Substitutions in a minibinder against a DUF4390 domain-containing protein

The surface this binder covers is mostly helical: a stretch rich in hydrophobic side chains near the target's N-terminus and, beside it, a group of charged residues from further along the chain. The target is a DUF4390 domain-containing protein from Candidatus Cloacimonadota, and the sequence shown may be a single domain of it.

Target sequence: MFQALSSKIITGVITLSMLLLSSYEGNNAAFENFTATVLGSNVYIKANLVSAFENDFEELFKSGQKIDIFFNINITDEDGPVYRDEFIHSILFNPLEQIYLIFLEEQRTQTTAASMEELIEIISNVDYVCKCEGFREGNISITSHLKKIRLKSIGREYDMMMLWKFKRPKVKHRYKKPIIET

Starting binder: SPPNGNYSPREARERARLMAEILEAGRQLGLSDEQQAEVARHMARMTTENLRRFRALMRALAAQ

The predicted pose of the binder on its target:
């Protein structure tokens, strides 16, 4: 005996599928304003996603699905890998209050946005810090990706990377600690 | 690349048939006229292959 899916679930599945299947052009998501500062054993990394959330993203965010944006940090030196981490920015739209609920994991911040413009500004900003003892010179990189969404009610999986042309934005910079003489 | 609007007559007929079937399945699922208009707008941007996938999904939902 089959149980009927609720009207709300059915509508949500149709909306998400429609957005993903019609989004064949995708956004040219990229990183800009990358900076890295090493102070003592701490590495401070800042960057912004740009051109990442245009086109169908407003409909996606308003779909009621929790949307996670993944970021990966990699630091290497001449001896190989030094540091690796992954963190998320999460978005959930509250249709009753008409606000976006936002979590920025690396910033330990929970906040809200009332508009798409405000939302994009907040979720595009990366402000990361880690401890890397003795790091002076090497490569620092950040990448981002969207997770696949599994709709278990119908057994289908949707690869949200279609929205970014299946290309993970990435920036990789060679870092060398400045020589400062007194 | 974006799909262009120049389909062969055979493909254009297939697309029209797929779109009609999708909209009928949407009616059976209880989509409003406004929702149906939104579906039609998005279908115009789909490749023919993605229209086939969407039709399969809609028929599976309507059959439940």
């Amino acid at each position: 005996m089959f149980q009927a899916l609720s009207s709300k679930i059915i509508t949500g599945v149709i909306t998400l599928s429609m957005l993903l299947l019609s989004s064949y052009e995708g956004n040219n998501a990229a990183f800009e304003n990358f900076t890295a500062t090493v102070l003592g054993s701490n590495v401070y990394i800042k960057a912004n996603l740009v051109s990442a959330f245009e086109n169908d993203f407003e409909e996606l965010f308003k779909s009621g699905q929790k949307i996670d944006i993944f970021f990966n940090i990699n630091i290497t030196d001449e001896d190989g890998p030094v540091y690796r981490d992954e963190f998320i920015h999460s978005i959930l739209f509250n249709p009753l209050e008409q606000i976006y609920l936002i979590f920025l994991e690396e910033q330990r911040t929970q906040t809200t946005a009332a508009s798409m413009e405000e939302l994009i500004e907040i979720i595009s900003n990366v402000d990361y810090v880690c401890k890397c003892e003795g790091f002076r010179e090497g490569n620092i990189s950040i990448t981002s990706h969207l997770k696949k969404i599994r709709l278990k009610s119908i057994g289908r999986e949707y690869d949200m990377m279609m929205l970014w042309k299946f290309k993970r934005p990435k920036v990789k910079h060679r870092y060398k600690k400045p020589i400062i003489e007194t | 690349s974006p799909p262009n609007g120049n389909y062969s007559p055979r493909e254009a007929r297939e697309r029209a048939r797929l779109m009609a079937e999708i909209l009928e399945a949407g009616r059976q699922l209880g989509l409003s006229d406004e929702q149906q208009a939104e579906v039609a707008r998005h279908m115009a941007r789909m490749t023919t292959e993605n229209l086939r996938r969407f039709r399969a999904l809609m028929r599976a939902l309507a059959a439940q």

The binder has 64 residues and three helices, and meets the target mainly through the second and third. Every structure here, and every verdict on binding, comes from computation rather than measurement. Each variant is made from the baseline, the best design so far, and compared with it. Substitutions always refer to the binder.

1. Problem: What happens when E38S replaces a glutamate in the binder's second helix with a small, neutral serine? Solution: Predicted affinity rises. Binder E38 rests against target M18 but also lies close to target E59, which carries the same negative charge. Serine only grazes these two residues, and binder H42 gains a hydrogen bond to target D56. Relief of charge repulsion probably outweighs the lost packing. E38S enters the baseline.

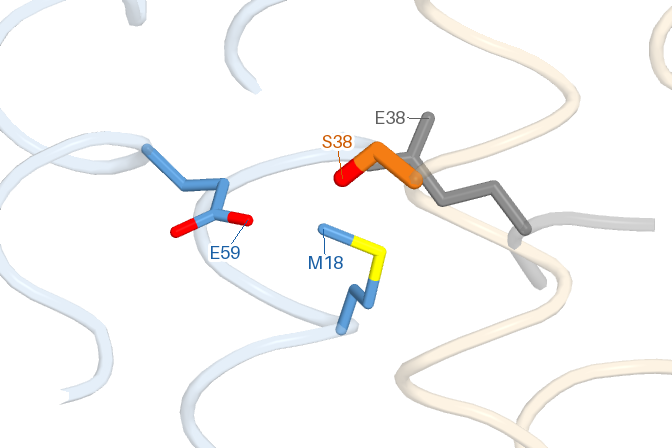
E38S beside target M18 and E59, with the old side chain in gray, the new one in orange and target residues in blue. Here and below, any dashes link polar atoms that lie close in one sampled model; the discussion ignores those that don't recur across predictions.

2. Problem: In the third helix, R53N trades a long, positive side chain for a short amide. Does it matter? Solution: Predicted affinity is essentially unchanged. Arginine makes only glancing contact with target L21 in this baseline, and asparagine does the same. Neither length nor charge seems to contribute much here. The baseline keeps R53.

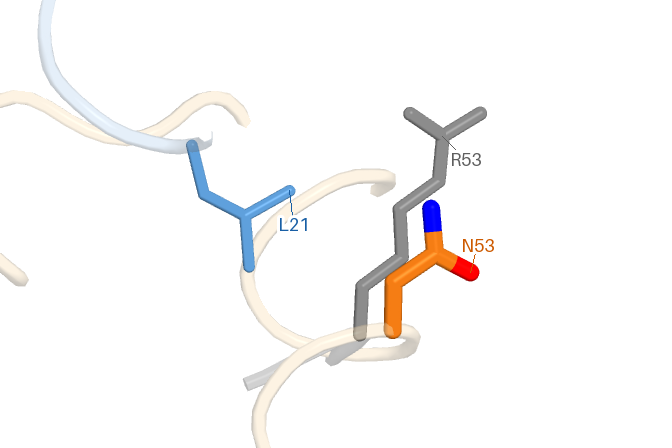
R53N near target L21.

3. Problem: How does the design respond to H42V, which puts a short, branched hydrocarbon in the second helix? Solution: The variant underperforms badly in silico. Binder H42 lies against target M18 and S22 and hydrogen-bonds to target D56, linking the hydrophobic stretch to the charged patch. With valine, the complex cannot be modelled reliably, so there are no new contacts to read. Valine's side chain is shorter and cannot form hydrogen bonds, and either difference could contribute. H42 stays.

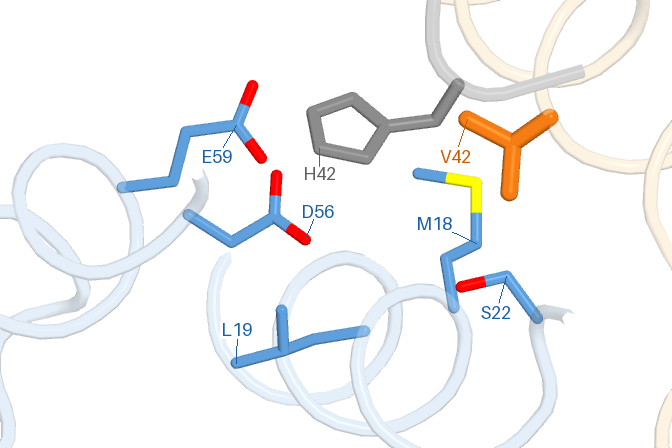
H42V with target M18, L19, S22, D56 and E59.

4. Problem: Q35R introduces a positive charge early in the second helix. What follows? Solution: The substitution is computed to be favorable. Glutamine merely brushes target T11, whereas arginine hydrogen-bonds to the backbone of target K62. Its greater reach and its guanidinium group, a good donor to backbone carbonyls, plausibly explain the gain. A positive charge may also suit the neighborhood of target E59. Q35R is carried forward.

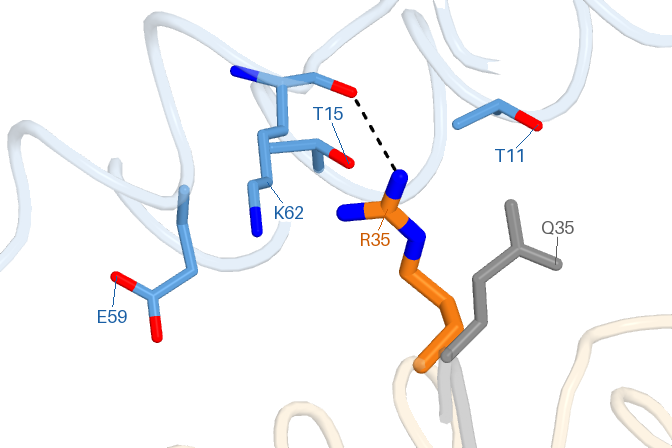
Q35R with target T11, T15, E59 and K62.

5. Problem: What is the effect of S38A, which removes the hydroxyl from this second-helix position? Solution: Predicted affinity holds steady. In the current baseline, binder S38 hydrogen-bonds to target E59, while alanine has only faint contact with target M18 and E59. The bond therefore appears dispensable, perhaps because water can satisfy the same groups. This supports the idea that E38S works by removing an acid. The baseline retains serine.

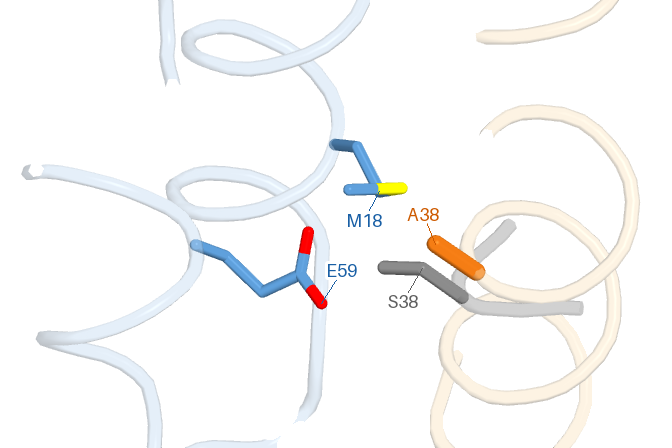
S38A beside target M18 and E59.

6. Problem: S8T/R35Q/A44Q alters one position in the N-terminal loop and two in the second helix. How does the combination fare? Solution: Predicted affinity is lower. Binder positions 8 and 44 have no consistent contact with the target before or after. At position 35, the hydrogen bond to the backbone of target K62 gives way to a light touch on target T11. That reversal is the likeliest cause, since variant 4 tests the same exchange alone in the opposite direction, though the other substitutions may contribute. None is kept.

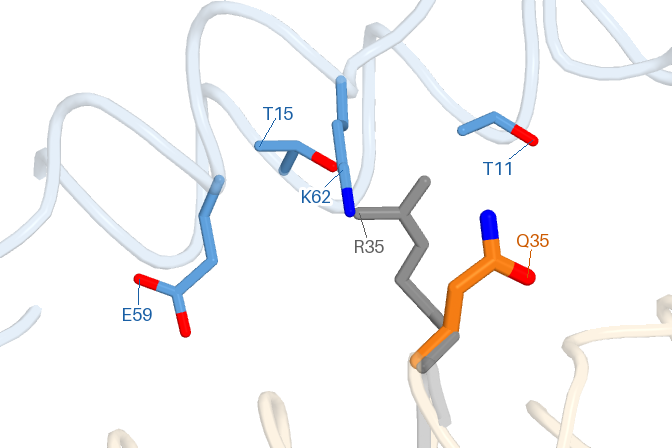
R35Q with target T11, T15, E59 and K62.

7. Problem: What does H42N do, with a polar amide in place of the second helix's histidine ring? Solution: Predicted affinity falls sharply. Histidine now fits against target M18, S22, D56 and E59 and hydrogen-bonds to D56, while the asparagine variant yields no trustworthy binding arrangement. Asparagine can donate hydrogen bonds, so polarity alone seems insufficient. Together with H42V, this suggests that the site needs the reach and broad face of a ring. The baseline is unchanged.

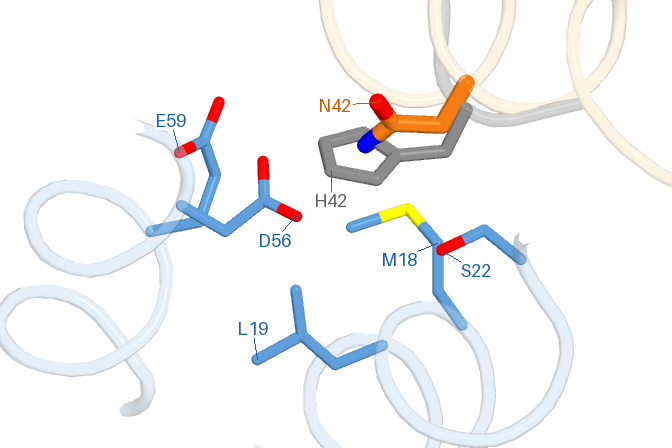
H42N, laid onto the baseline's pose, with target M18, L19, S22, D56 and E59.

8. Problem: M46H changes a residue in the loop between the second and third helices. What is the result? Solution: It is expected to hurt binding severely. Binder M46 nestles against target M18, L21 and S22, and with histidine the binder's placement becomes uncertain. Methionine is flexible and nonpolar, so it can mold itself to this largely hydrophobic surface. A rigid, polar ring probably fits less well and is costlier to take out of water. M46 remains.

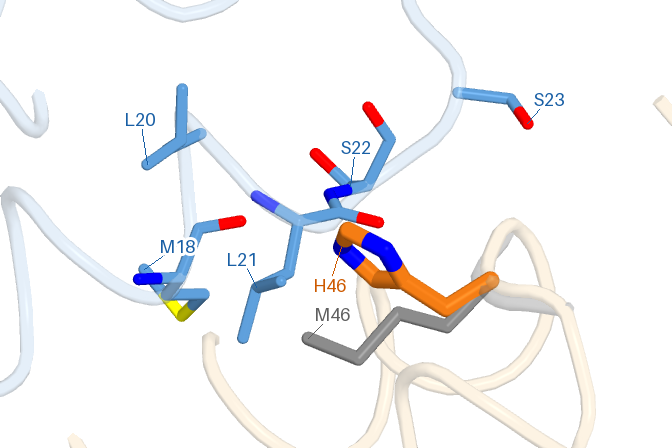
M46H, laid onto the baseline's pose, with target M18, L20, L21, S22 and S23.

9. Problem: In the third helix, N50F exchanges an amide for an aromatic ring. How does it compare? Solution: The substitution is computed to be highly unfavorable. Binder N50 both leans on target L21 and hydrogen-bonds to its backbone, and phenylalanine keeps only the packing. Elsewhere, binder H42 gains a hydrogen bond to target E59 but leaves target S22, and binder F54 picks up target S17. The salt bridges from binder E34 to target K62 and from binder R41 to target E59 disappear. The backbone hydrogen bond may be what holds the binder in register, or the larger ring may displace it. N50 is retained.

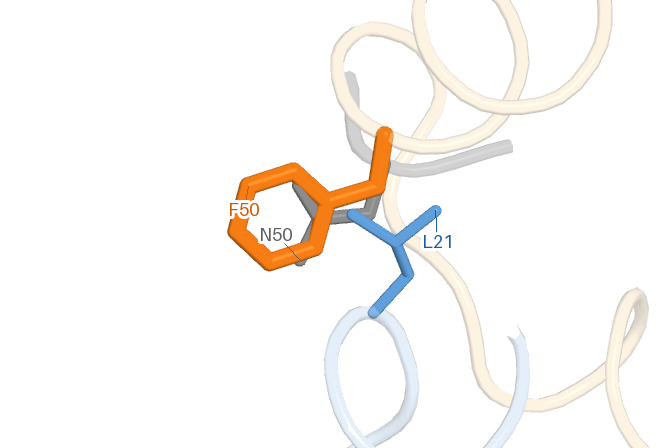
N50F beside target L21.

10. Problem: V39T swaps a methyl group for a hydroxyl in the second helix, keeping nearly the same shape. What happens? Solution: Predicted affinity is much lower. Both side chains sit against target M18, so the local contact does not explain the drop. Further away, binder E34 loses its salt bridge to target K62, binder R35 loses its bond to that residue's backbone, and binder H42 comes off target E59. One possibility is that a hydroxyl is poorly accommodated against methionine and unsettles the helix. Valine stays.

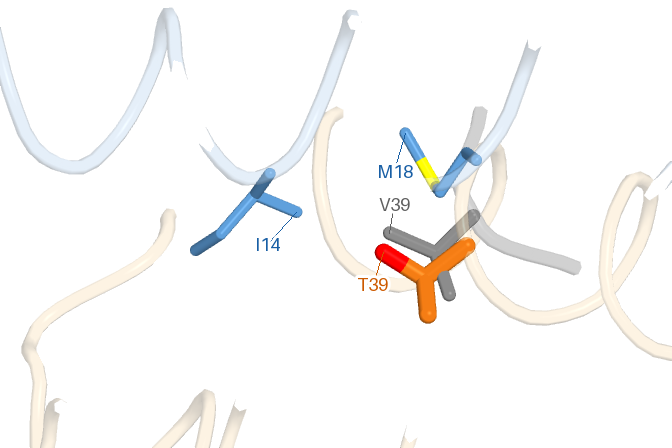
V39T with target I14 and M18.

11. Problem: What comes of N4H/S8T/Q64A, which changes the N-terminal loop and the binder's last residue? Solution: The variant performs about as well as the baseline in silico. None of these positions engages the target consistently with either side chain, which fits the neutral result. The substitutions are not adopted.

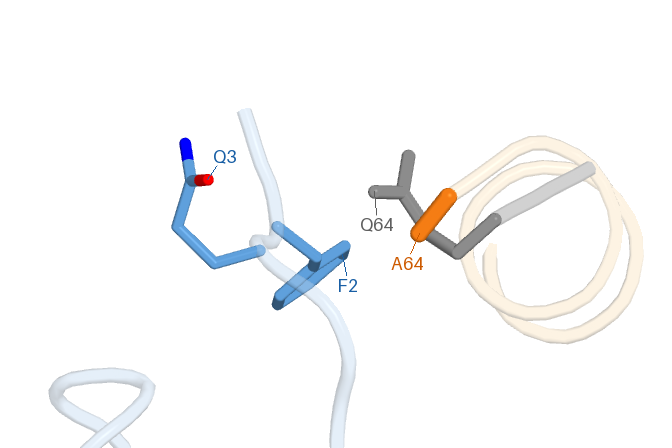
Q64A with target F2 and Q3.

12. Problem: How does the third helix take L57W, a change from leucine to the largest aromatic side chain? Solution: Predicted affinity drops steeply. Leucine contacts target V13, while tryptophan spreads over target V13, I14, S17 and R156, and binder R35 gains a salt bridge to target E59. However, binder F54 loses contact with target I14. The bulky ring may crowd its neighbor or disturb the seating of the helix, although the contacts do not settle this. A wider footprint need not mean a better fit, and L57 is kept.

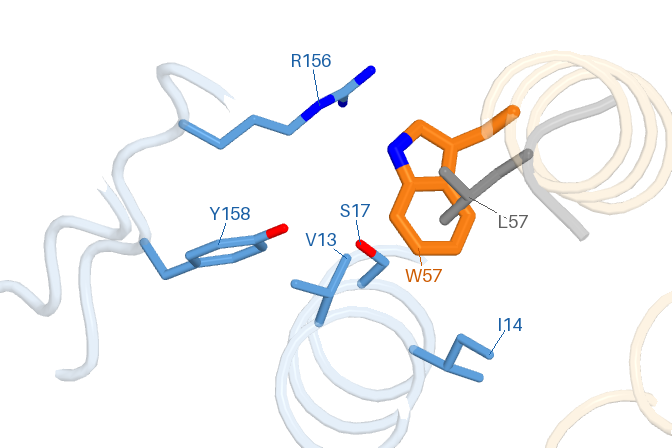
L57W with target V13, I14, S17, R156 and Y158.

13. Problem: F54Y adds a hydroxyl to an aromatic ring in the third helix. What does that do? Solution: The variant outperforms the baseline in silico. Phenylalanine covers target I14, M18 and L21. Tyrosine keeps M18 and L21, adds target S17, and exchanges packing against I14 for a hydrogen bond to its backbone. Binder L29 loses contact with target I10, yet the balance is positive, probably because the ring stays in place while its hydroxyl finds a partner. This also suggests that losing the I14 packing is not the whole explanation for L57W. F54Y joins the baseline.

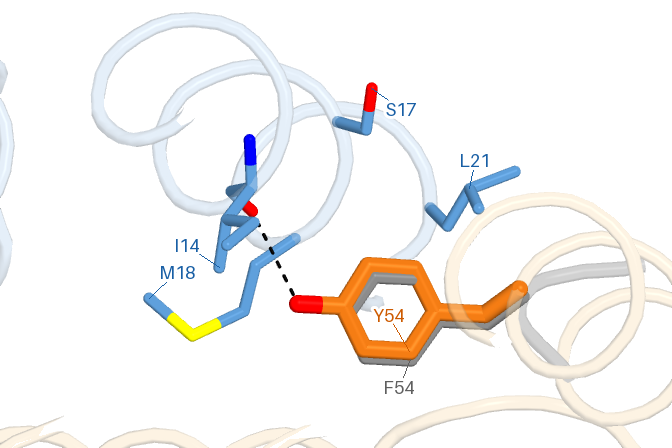
F54Y with target I14, S17, M18 and L21.

14. Problem: Does P2S, which replaces a rigid proline at the binder's N-terminal end, change anything? Solution: Predicted affinity stays about level. Neither residue has a lasting contact with the target, so any added flexibility seems to matter little. P2 remains.

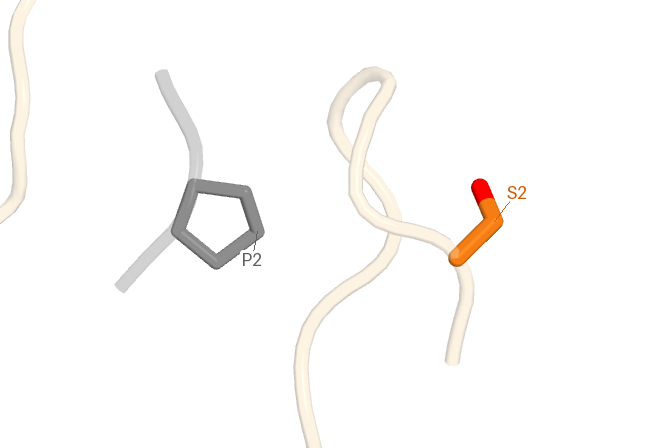
P2S, with the old binder laid onto the new pose and no target residue close enough to draw.

15. Problem: Q36N shortens a side chain in the second helix by one carbon. What is its effect? Solution: The substitution is computed to be neutral. Although position 36 is next to binder R35, neither amide keeps in contact with the target. Adjacent residues in a helix point in different directions and can have very different roles. The baseline keeps Q36.

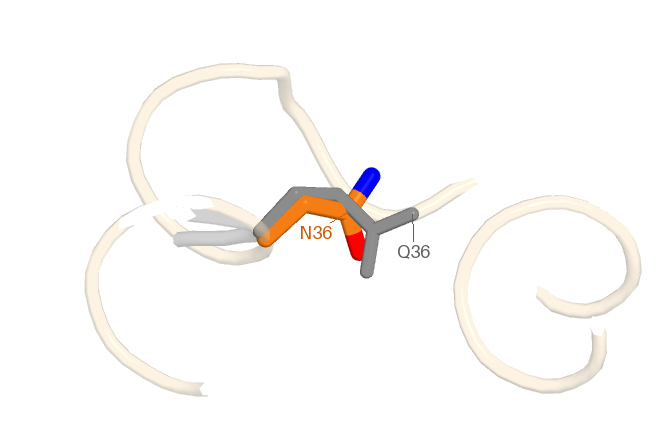
Q36N, with no target residue close enough to draw.

16. Problem: M19E/H42Y/A60E makes one substitution in each helix. How do they fare together? Solution: Predicted affinity is higher. Binder Y42 preserves histidine's contacts with target M18, S22 and E59 and its hydrogen bond to target D56, and also lies against target L19 and D56. Binder position 19 remains out of steady contact, and binder E60, unlike the alanine before it, just reaches target R156. Tyrosine is a plausible source of the gain, since it offers the ring and polar group that valine and asparagine cannot supply together, but no variant isolates it. All three substitutions are carried forward.

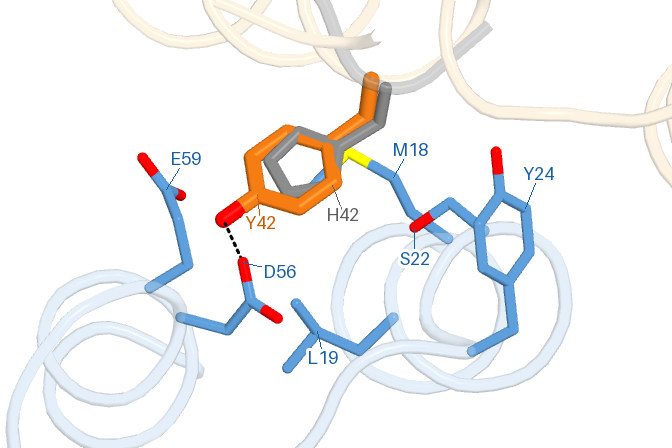
H42Y with target M18, L19, S22, Y24, D56 and E59.

The best design overall is variant 16, which carries M19E/Q35R/E38S/H42Y/F54Y/A60E. Its predicted affinity is far higher than that of the starting binder, and its interface is modelled with confidence.

Final binder: SPPNGNYSPREARERARLEAEILEAGRQLGLSDERQASVARYMARMTTENLRRYRALMRELAAQ

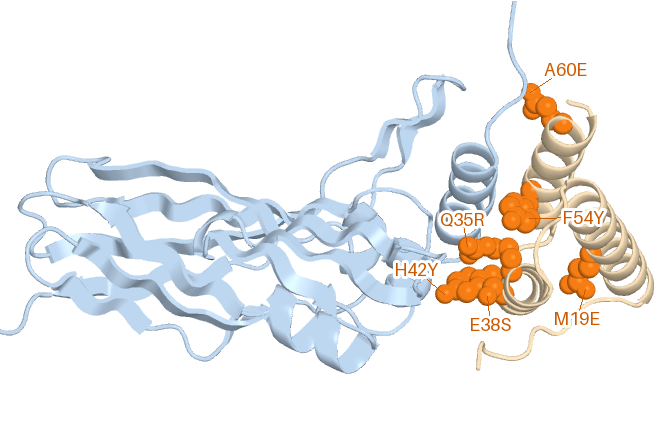
The whole final complex, with the target in pale blue, the binder in pale orange and the side chains that differ from the start as orange spheres.

Along the target's hydrophobic helix, the predictions favor closely fitting nonpolar side chains: binder V39 against target M18, binder M46 against target M18, L21 and S22, and binder L57 against target V13. Binder L31, M58 and L61 also cover target I14, although no variant tests them. Polar groups are favored where they can reach the target's backbone, as binder N50 does at target L21 and binder Y54 at target I14.

At the charged patch, the predictions favor an aromatic ring that can hydrogen-bond at binder position 42, histidine or tyrosine, spanning target M18 and D56. They favor a small, neutral residue at 38 and arginine at 35, which in the final model bonds to target T15, E59 and the backbone of K62. Binder R41 and R45, both untested, form salt bridges with target E59 and D56 respectively.

The predictions argue against an acid at binder position 38, short side chains at 42, polar replacements at 39 or 46, and bulky aromatics at 50 or 57. The substitutions tried at the binder's ends and at positions 36 and 53 make little predicted difference.